Biochemist: What surface does the nanobody cover on this Lactococcus isochorismatase family protein?

Structural biologist: Mostly loops, with some neighboring helix, mixing aromatic and charged side chains. Nothing here has been made or assayed: structures and outcomes alike are computed.

Biochemist: The target sequence is: MKSLIVIDMQEDYVGSQRNQSKYPYQVDILIDNINQKIATYAPNHVIYVTNKFFWERKQSEKKSVEGLAIVSKHIFEKRKASCFTNQLINLLQELNVNEIELVGVDGNYCVRASALAGKKSGFNILFNETCIGVSKPLKFKKTRNLLANSGIVFTS

The starting nanobody, numbered sequentially rather than by an antibody scheme, is: QVQLVESGGGLVQAGGSLRLSCAASGYISLILEYGWFRQAPGKEREGVAAMQLFSGSTLYADSVKGRFTISRDKGKNTVYLQMDSLKPEDTATYYCAALVEDRDDTETWHWGQGTQVTVSS

Modelled complex:
Amino acid sequence: MKSLIVIDMQEDYVGSQRNQSKYPYQVDILIDNINQKIATYAPNHVIYVTNKFFWERKQSEKKSVEGLAIVSKHIFEKRKASCFTNQLINLLQELNVNEIELVGVDGNYCVRASALAGKKSGFNILFNETCIGVSKPLKFKKTRNLLANSGIVFTS
Amino acid sequence: QVQLVESGGGLVQAGGSLRLSCAASGYISLILEYGWFRQAPGKEREGVAAMQLFSGSTLYADSVKGRFTISRDKGKNTVYLQMDSLKPEDTATYYCAALVEDRDDTETWHWGQGTQVTVSS
């Protein structure tokens, strides 16, 4: 089974009031591309992950960005680079997932870490560049080579 | 195995500036996040600023937003807190902290000894 994981598409990073010098994504294009990809999956196979700092309160809910299609209740928080928490792994096992498409932000950070961790865990990982935001394009040249050499499949 | 040493604290007049430094040593490749925390007498320790290495994100407490800046010098393994427009209520002991991932995939905070910042009116 194939699932889509939407990483860190939260108001903090891609919202209209984000720090744009830190997060210079083309957010309208990115959200539209991700929404089109979400529409190709059964809702039960669409999973959302948000990022928190360790000292942020549990009640301090991170909001998915306005305009992002929310089609499932599979919404997880992470406080590590990789999205592969025990909770997420348990869901993937219940859904018999063996292939994962990754979308979201940032291709040099959380998405990269998730791709490598997912490959190490035995999943087939699809890295969808048109649906992945990158704040530092020059750094991403090295990231692409690392991911390709690790057996990550790039898609569009 | 991670050691953190703060410096740069002192006495400063309101409206002034200080820069705190935190030198990290040991197994620093295991560090996921740096933080600056502070504790005023009779109060609980509170977060001031944080930097996640794995997400590239920074976070500031509302009380310091726009006045304090966290930054890092990779070459020196040093994290800074630039404190501008200081107020008497910023008086506290300031602690550097690092969130470290251990070998068994647990995460623990490692703390420096603290440096005193005193802002006089």
């Amino acid at each position: 089974m194939k699932s889509l994981i939407v990483i860190d598409m939260q108001e903090d990073y891609v919202g209209s009031q984000r720090n744009q010098s830190k997060y210079p994504y083309q957010v309208d294009i990115l959200i539209d591309n991700i929404n089109q990809k979400i529409a190709t999956y059964a809702p039960n196979h669409v999973i959302y992950v948000t990022n928190k700092f360790f000292w942020e309160r549990k009640q301090s809910e991170k909001k998915s960005v306005e305009g992002l299609a929310i089609v499932s209740k599979h919404i997880f928080e992470k406080r590590k680079a990789s999205c592969f928490t025990n909770q997420l792994i348990n869901l993937l096992q219940e859904l018999n997932v063996n292939e994962i498409e990754l979308v979201g932000v940032d291709g040099n950070y959380c998405v990269r870490a998730s791709a490598l961790a997912g490959k190490k865990s035995g999943f087939n990982i699809l890295f969808n560049e048109t649906c992945i935001g990158v704040s530092k394009p020059l750094k991403f040249k090295k990231t692409r080579n690392l991911l390709a050499n690790s057996g990550i499949v790039f898609t569009s | 195995q991670v050691q953190l040493v703060e410096s740069g604290g002192g006495l400063v007049q309101a409206g002034g500036s200080l820069r705190l430094s935190c030198a990290a040593s040991g197994y620093i490749s295991l560090i996921l996040e740096y933080g600056w925390f502070r504790q005023a007498p009779g109060k609980e320790r509170e977060g001031v600023a944080a930097m996640q290495l794995f997400s590239g994100s920074t976070l500031y407490a509302d009380s310091v937003k726009g006045r304090f800046t966290i930054s890092r010098d990779k070459g020196k393994n040093t994290v800074y807190l630039q404190m501008d427009s200081l107020k008497p209520e910023d008086t506290a002991t300031y602690y550097c902290a690092a969130l470290v991932e251990d070998r068994d995939d647990t995460e623990t905070w490692h703390w420096g000894q603290g440096t005193q910042v005193t802002v006089s009116s």

How would L53R+F54R+L59Q, in CDR2, change the interaction?

Structural biologist: It is predicted to weaken it. Three hydrophobic side chains turn polar, but neither this mutant nor the parent sequence, our best design so far, has a reliable pose to explain why.

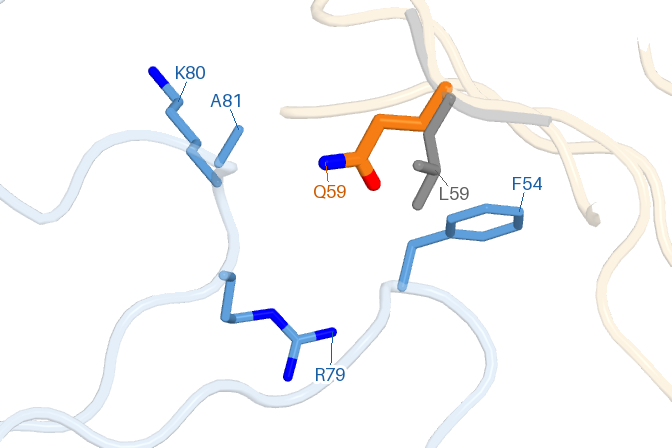
L59Q near target Phe54, Lys80 and Ala81, with the old binder laid onto the new pose, the old side chain gray, the new one orange and target residues blue. Each close-up shows one of several predicted models, with close polar atoms joined by dashes; the discussion ignores those that don't recur across predictions.

Biochemist: What affinity change is expected for F54S+S57G?

Structural biologist: A predicted decrease. Both CDR2 side chains shrink, and the binder's placement is still too uncertain to interpret.

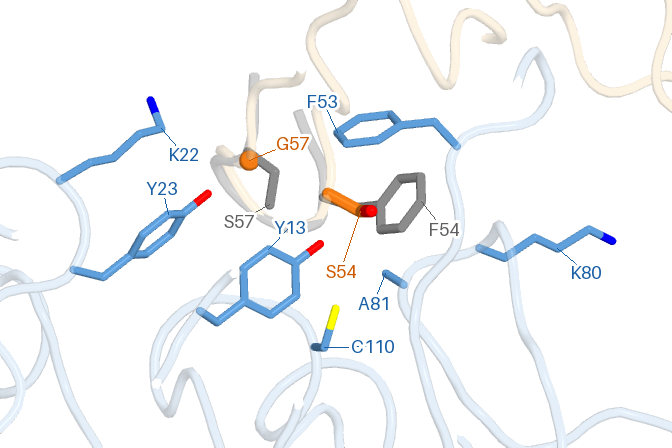
F54S+S57G near target Tyr13, Tyr23 and Phe53.

Biochemist: Does binding rise after E101L+W109F, in CDR3?

Structural biologist: Yes, the prediction rises, and a credible pose appears. Binder Leu101 rests on target Ala113, and binder Phe109 on target Phe54. Those nonpolar partners may suit the new residues, though the edits can't be separated. This becomes the parent sequence.

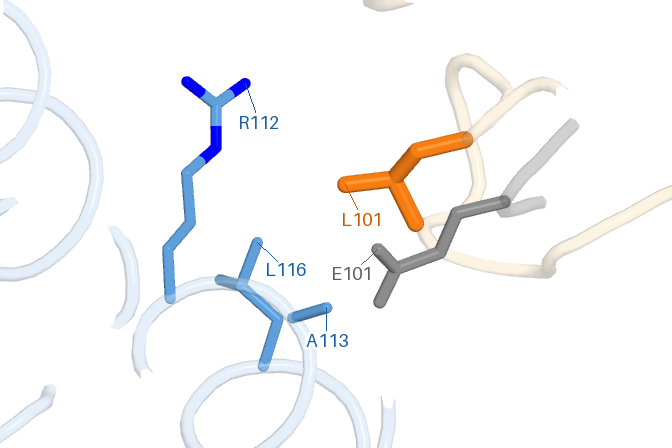
E101L near target Arg112, Ala113 and Leu116, with the old binder laid onto the new pose.

Biochemist: Is binding preserved, improved or reduced following L32F+S55G+R103A?

Structural biologist: Greatly improved, as modelled, and all three edits are kept. In CDR1, Phe32 retains leucine's contacts with target Ala81 and Tyr109 and also reaches Ala113, plausibly filling the space better. Binder Gly55 gives up a hydrogen bond to target Tyr23, and position 103 has no lasting contact either way. Elsewhere, binder Ser29 and Glu33 gain hydrogen bonds to target Arg112 and the target Phe54 backbone, respectively.

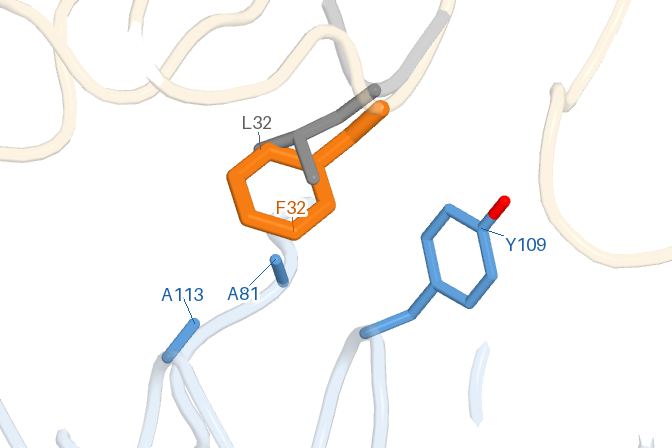
L32F near target Ala81, Tyr109 and Ala113.

Biochemist: How would S29E+F109L change the interaction?

Structural biologist: It likely wouldn't, by the prediction. Binder Glu29 turns the hydrogen bond with target Arg112 into a salt bridge, while binder Leu109 loses hold of target Phe54. The effects may cancel, or both be small. The parent sequence stays.

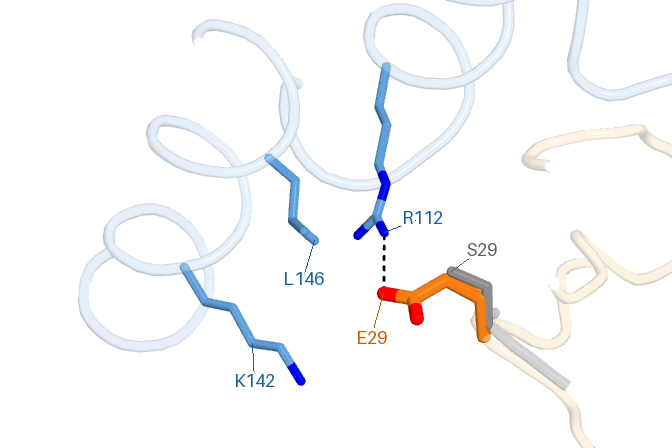
S29E near target Arg112, Lys142 and Leu146.

Biochemist: What is expected for S57Y+L101Y+E107G?

Structural biologist: A large decrease in computed affinity, with a shifted pose. Binder Tyr57 trades serine's hydrogen bond to target Tyr23 for one to Asp8, and binder Tyr101 moves onto target Lys80. Binder Gly107 loses glutamate's hydrogen bonds to the backbone of target Ala81 and Ser82, and CDR1 lets go of target Arg112. The new contacts apparently don't compensate.

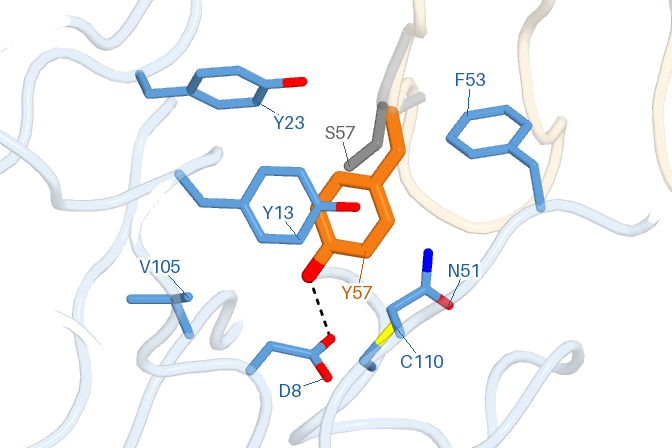
S57Y near target Asp8, Tyr13 and Tyr23, with the old binder laid onto the new pose.

Biochemist: Does binding rise after F32R+T58I+D105M?

Structural biologist: No, it is predicted to fall sharply, and no dependable pose remains. Arginine brings charge where binder Phe32 lay against target Ala81, Tyr109 and Ala113. That is my suspect, although binder Asp105 also held target Leu116 and Lys120, while Thr58 made little contact.

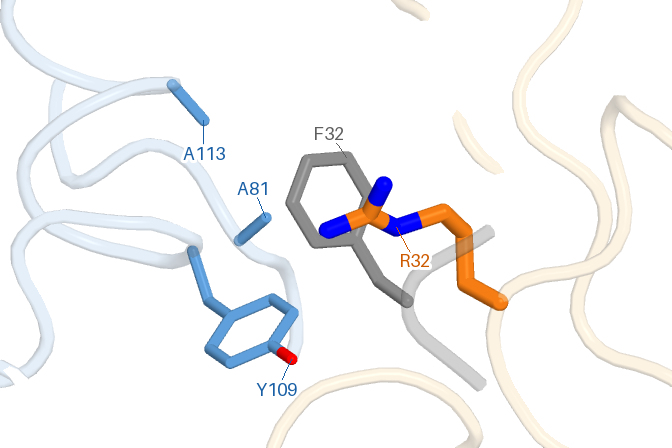
F32R near target Ala81, Tyr109 and Ala113.

Biochemist: Is binding preserved, improved or reduced with L30I+D105V+T108E?

Structural biologist: Improved in the prediction, giving a new parent sequence. Binder Ile30 lies against target Tyr109 and Arg112, as leucine did. Binder Val105 keeps the Leu116 contact and backbone hydrogen bond to Lys120, and now also packs against that target lysine, perhaps suiting its hydrocarbon stem. Binder position 108 stays out of steady contact. No edit can be credited alone.

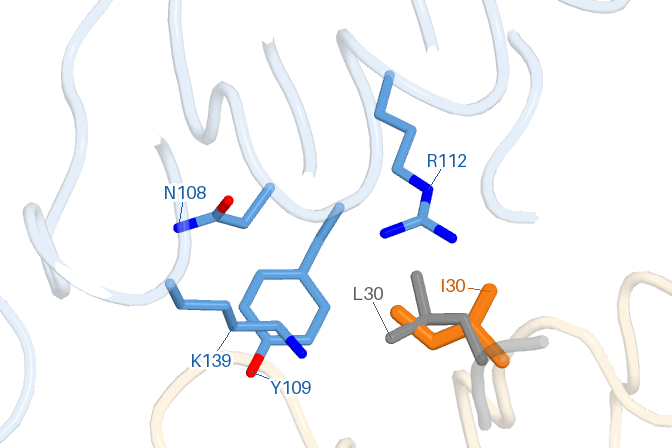
L30I near target Tyr109, Arg112 and Lys139.

Biochemist: How would F54R+F109N change the interaction?

Structural biologist: Probably not at all, as computed, so neither edit is kept. Binder Phe54 nestles among target Tyr13, Tyr23, Tyr25, Val105, Asp106 and Tyr109. Arginine loses some of that packing but gains a salt bridge to target Asp8 and backbone-mediated hydrogen bonds, which may compensate. Binder Asn109 only grazes target Phe54.

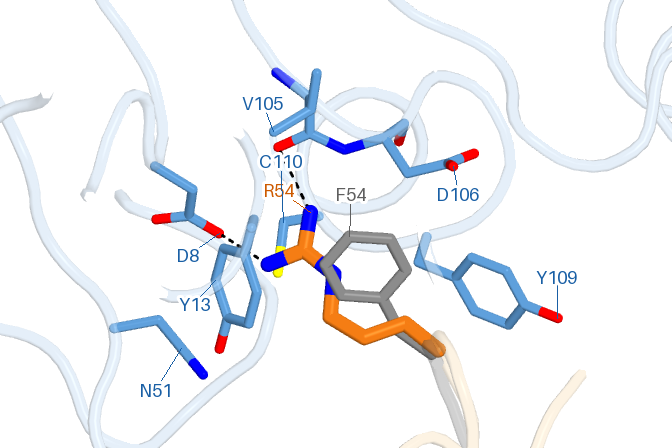
F54R near target Asp8, Tyr13 and Tyr109.

Biochemist: What affinity change is expected for L59T+L101Y+E107Y?

Structural biologist: A steep predicted decrease, leaving no trustworthy pose. Threonine offers less nonpolar surface than binder Leu59, which covered target Phe53, Trp55 and Glu56. Tyrosine at 107 has no carboxylate for the target's Ala81 and Ser82 backbone, and position 101 grows bulkier. Any of these could matter.

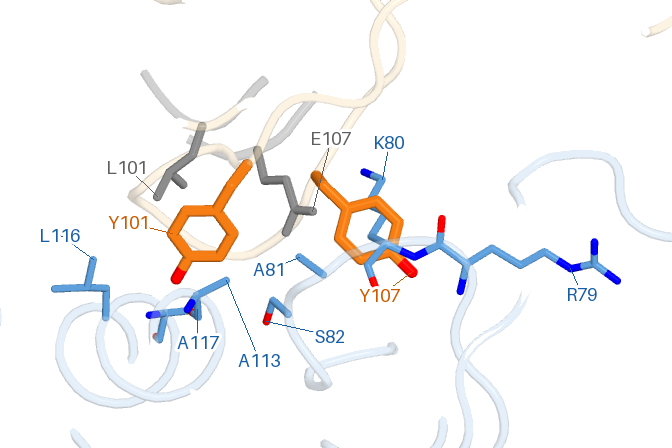
E107Y+L101Y near target Lys80, Ala81, Ser82 and Leu116, with the mutant laid onto the earlier design's pose.

Biochemist: Does binding rise after I30W+L53R+V105I?

Structural biologist: No, modelled binding falls a long way. Binder Trp30 keeps target Arg112 but loses Tyr109, and binder Ile105 loses target Leu116 and Lys120. Binder Arg53, replacing a leucine that hardly made contact, sits near target Lys139, where like charges probably repel.

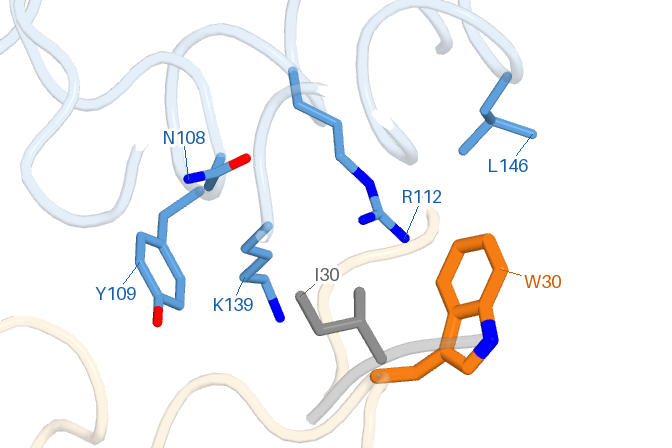
I30W near target Tyr109, Arg112 and Lys139.

Biochemist: Is binding preserved, improved or reduced following L53V+T106P+E107D?

Structural biologist: Reduced, the prediction says. Binder Asp107 preserves glutamate's hydrogen bonds, and Val53 is as peripheral as leucine. That points tentatively to binder Pro106, which lacks threonine's hydroxyl and loses its hydrogen bond to target Lys120. Binder Asp104 loses its backbone bond to that lysine too.

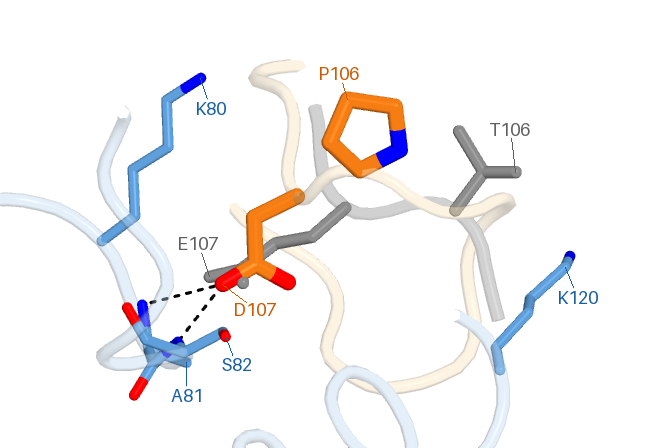
E107D+T106P near target Lys80, Ala81, Ser82 and Lys120.

Biochemist: How would G55I+L101W+T106I change the interaction?

Structural biologist: It is expected to weaken it greatly. Binder Ile55 gains packing against target Tyr13 and Tyr23, and binder Trp101 against target Ala113 and Leu116. But binder positions 105 and 106 both lose their hydrogen bonds to target Lys120. The added bulk may displace the loops.

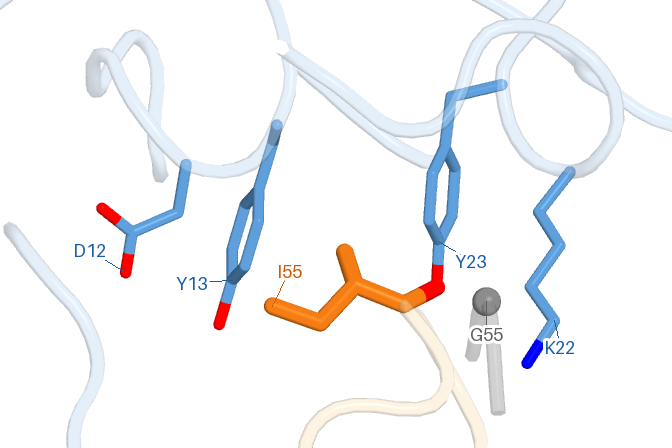
G55I near target Tyr13, Lys22 and Tyr23.

Biochemist: What is expected for F32Y+F109Y?

Structural biologist: A decrease in predicted affinity. Each ring gains a hydroxyl, with no new hydrogen bond to the target. Binder Tyr32 loses target Ala113, binder Tyr109 stays on target Phe54, and binder Val105 comes away from target Leu116 and Lys120.

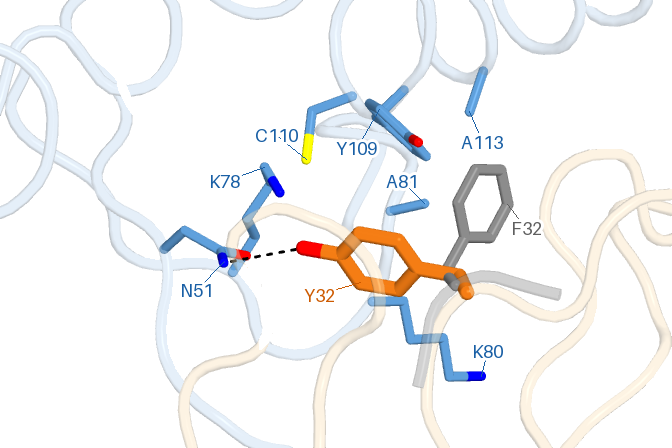
F32Y near target Ala81, Tyr109 and Ala113.

Biochemist: Does binding rise after I30V+F32L+L99R?

Structural biologist: No, it drops heavily in the prediction. The smaller CDR1 residues reach less: Val30 loses target Arg112, and Leu32 keeps only target Ala81. In CDR3, Arg99 puts positive charge beside target Lys80, where leucine packed, probably adding repulsion.

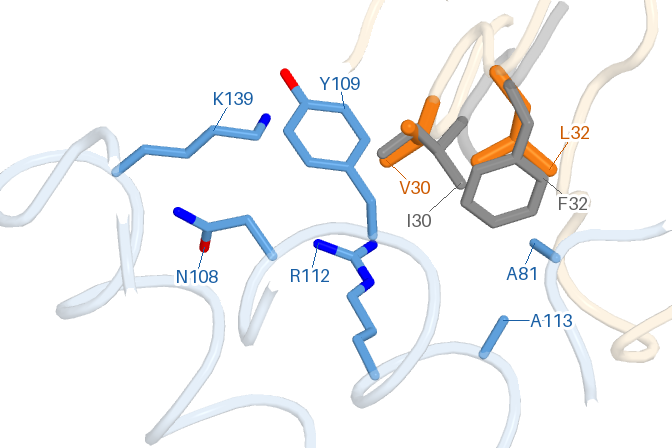
I30V+F32L near target Ala81, Tyr109, Arg112 and Ala113.

Biochemist: Is binding preserved, improved or reduced with I30K+F54M+L59G?

Structural biologist: Much reduced, as modelled. Binder Lys30 leaves target Tyr109 and Arg112, perhaps repelled by the arginine. Binder Met54 loses target Tyr25 and Val105, and binder Gly59 merely brushes target Phe53 and Trp55. Three patches thin out together.

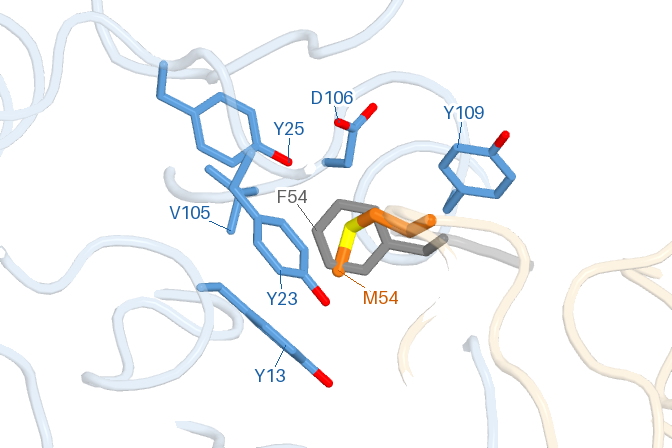
F54M near target Tyr13, Tyr23, Tyr25 and Tyr109.

Biochemist: How would F32Y+M51E+F54W change the interaction?

Structural biologist: The prediction has it weakening, though the edited sites hardly explain why. Binder Tyr32 keeps its partners this time, Glu51 is as marginal as methionine, and Trp54 retains most packing while hydrogen bonding to target Tyr25. The cost may lie with binder Ser29 and Ile30, which both lose target Arg112.

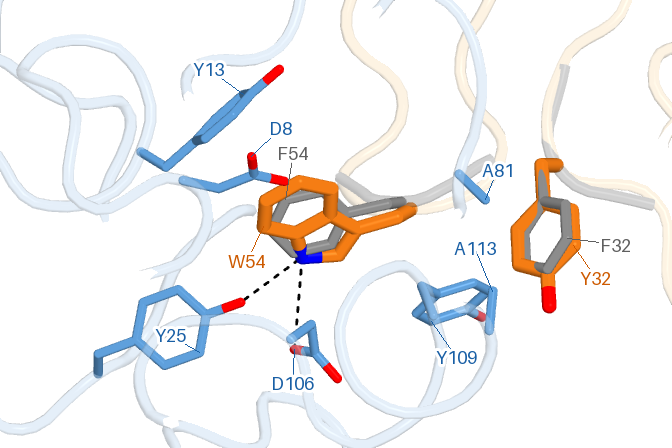
F54W+F32Y near target Tyr13, Tyr25, Ala81 and Tyr109.

Biochemist: What affinity change is expected for G56Y+F109A?

Structural biologist: A computed decrease. Binder Gly56 only skimmed target Lys22, whereas tyrosine hydrogen bonds to target Lys136. Binder Ala109 loses target Phe54, but mutants with leucine or asparagine there held level despite a similar loss. Binder Val105 slipping off target Lys120 may matter more.

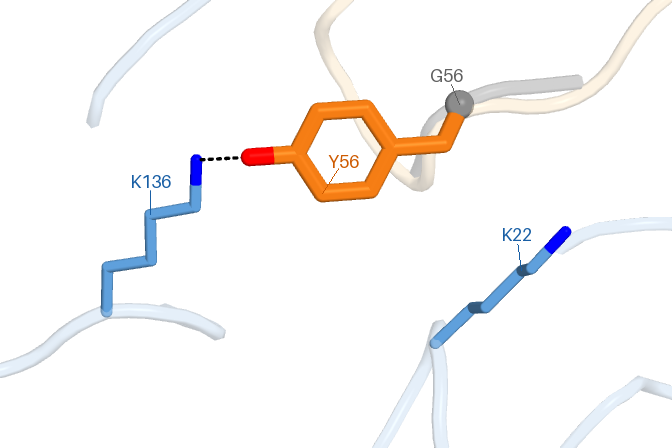
G56Y near target Lys22 and Lys136.

Biochemist: Which design is best overall?

Structural biologist: The one carrying L30I+L32F+S55G+E101L+R103A+D105V+T108E+W109F. It has a confident pose and is predicted to bind far better than the start.

Its sequence is: QVQLVESGGGLVQAGGSLRLSCAASGYISIIFEYGWFRQAPGKEREGVAAMQLFGGSTLYADSVKGRFTISRDKGKNTVYLQMDSLKPEDTATYYCAALVLDADVTEEFHWGQGTQVTVSS

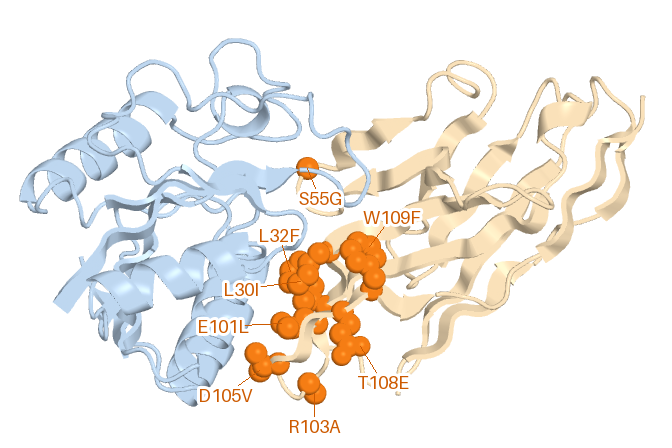
The whole final complex, with the target pale blue, the binder pale orange and side chains that differ from the start as orange spheres.

Biochemist: What does this target want from a binder?

Structural biologist: The predictions favor fitted nonpolar side chains edged by hydrogen bonds, though every mutant combines edits, so single preferences are inferences. In CDR1, they favor Ile30 and Phe32 against target Tyr109, with Ser29 bonding to target Arg112 and Glu33 to the target Phe54 backbone. In CDR2, Phe54 fills the target's tyrosine cluster, where arginine can also be tolerated, and Ser57 bonds to target Tyr23. Binder Leu59 and framework Phe37 cover the target's Phe53 to Trp55 loop.

In CDR3, they favor Leu99 against target Lys80, Val105 and Thr106 holding target Lys120, and an acidic residue at 107 for the backbone of target Ala81 and Ser82. Binder position 109 seems more forgiving. They disfavor positive charge at binder positions 30, 32, 53 and 99, large aromatics at 30 and 101, tyrosine at 32, and extra contacts that come at the expense of the hold on target Arg112 or Lys120.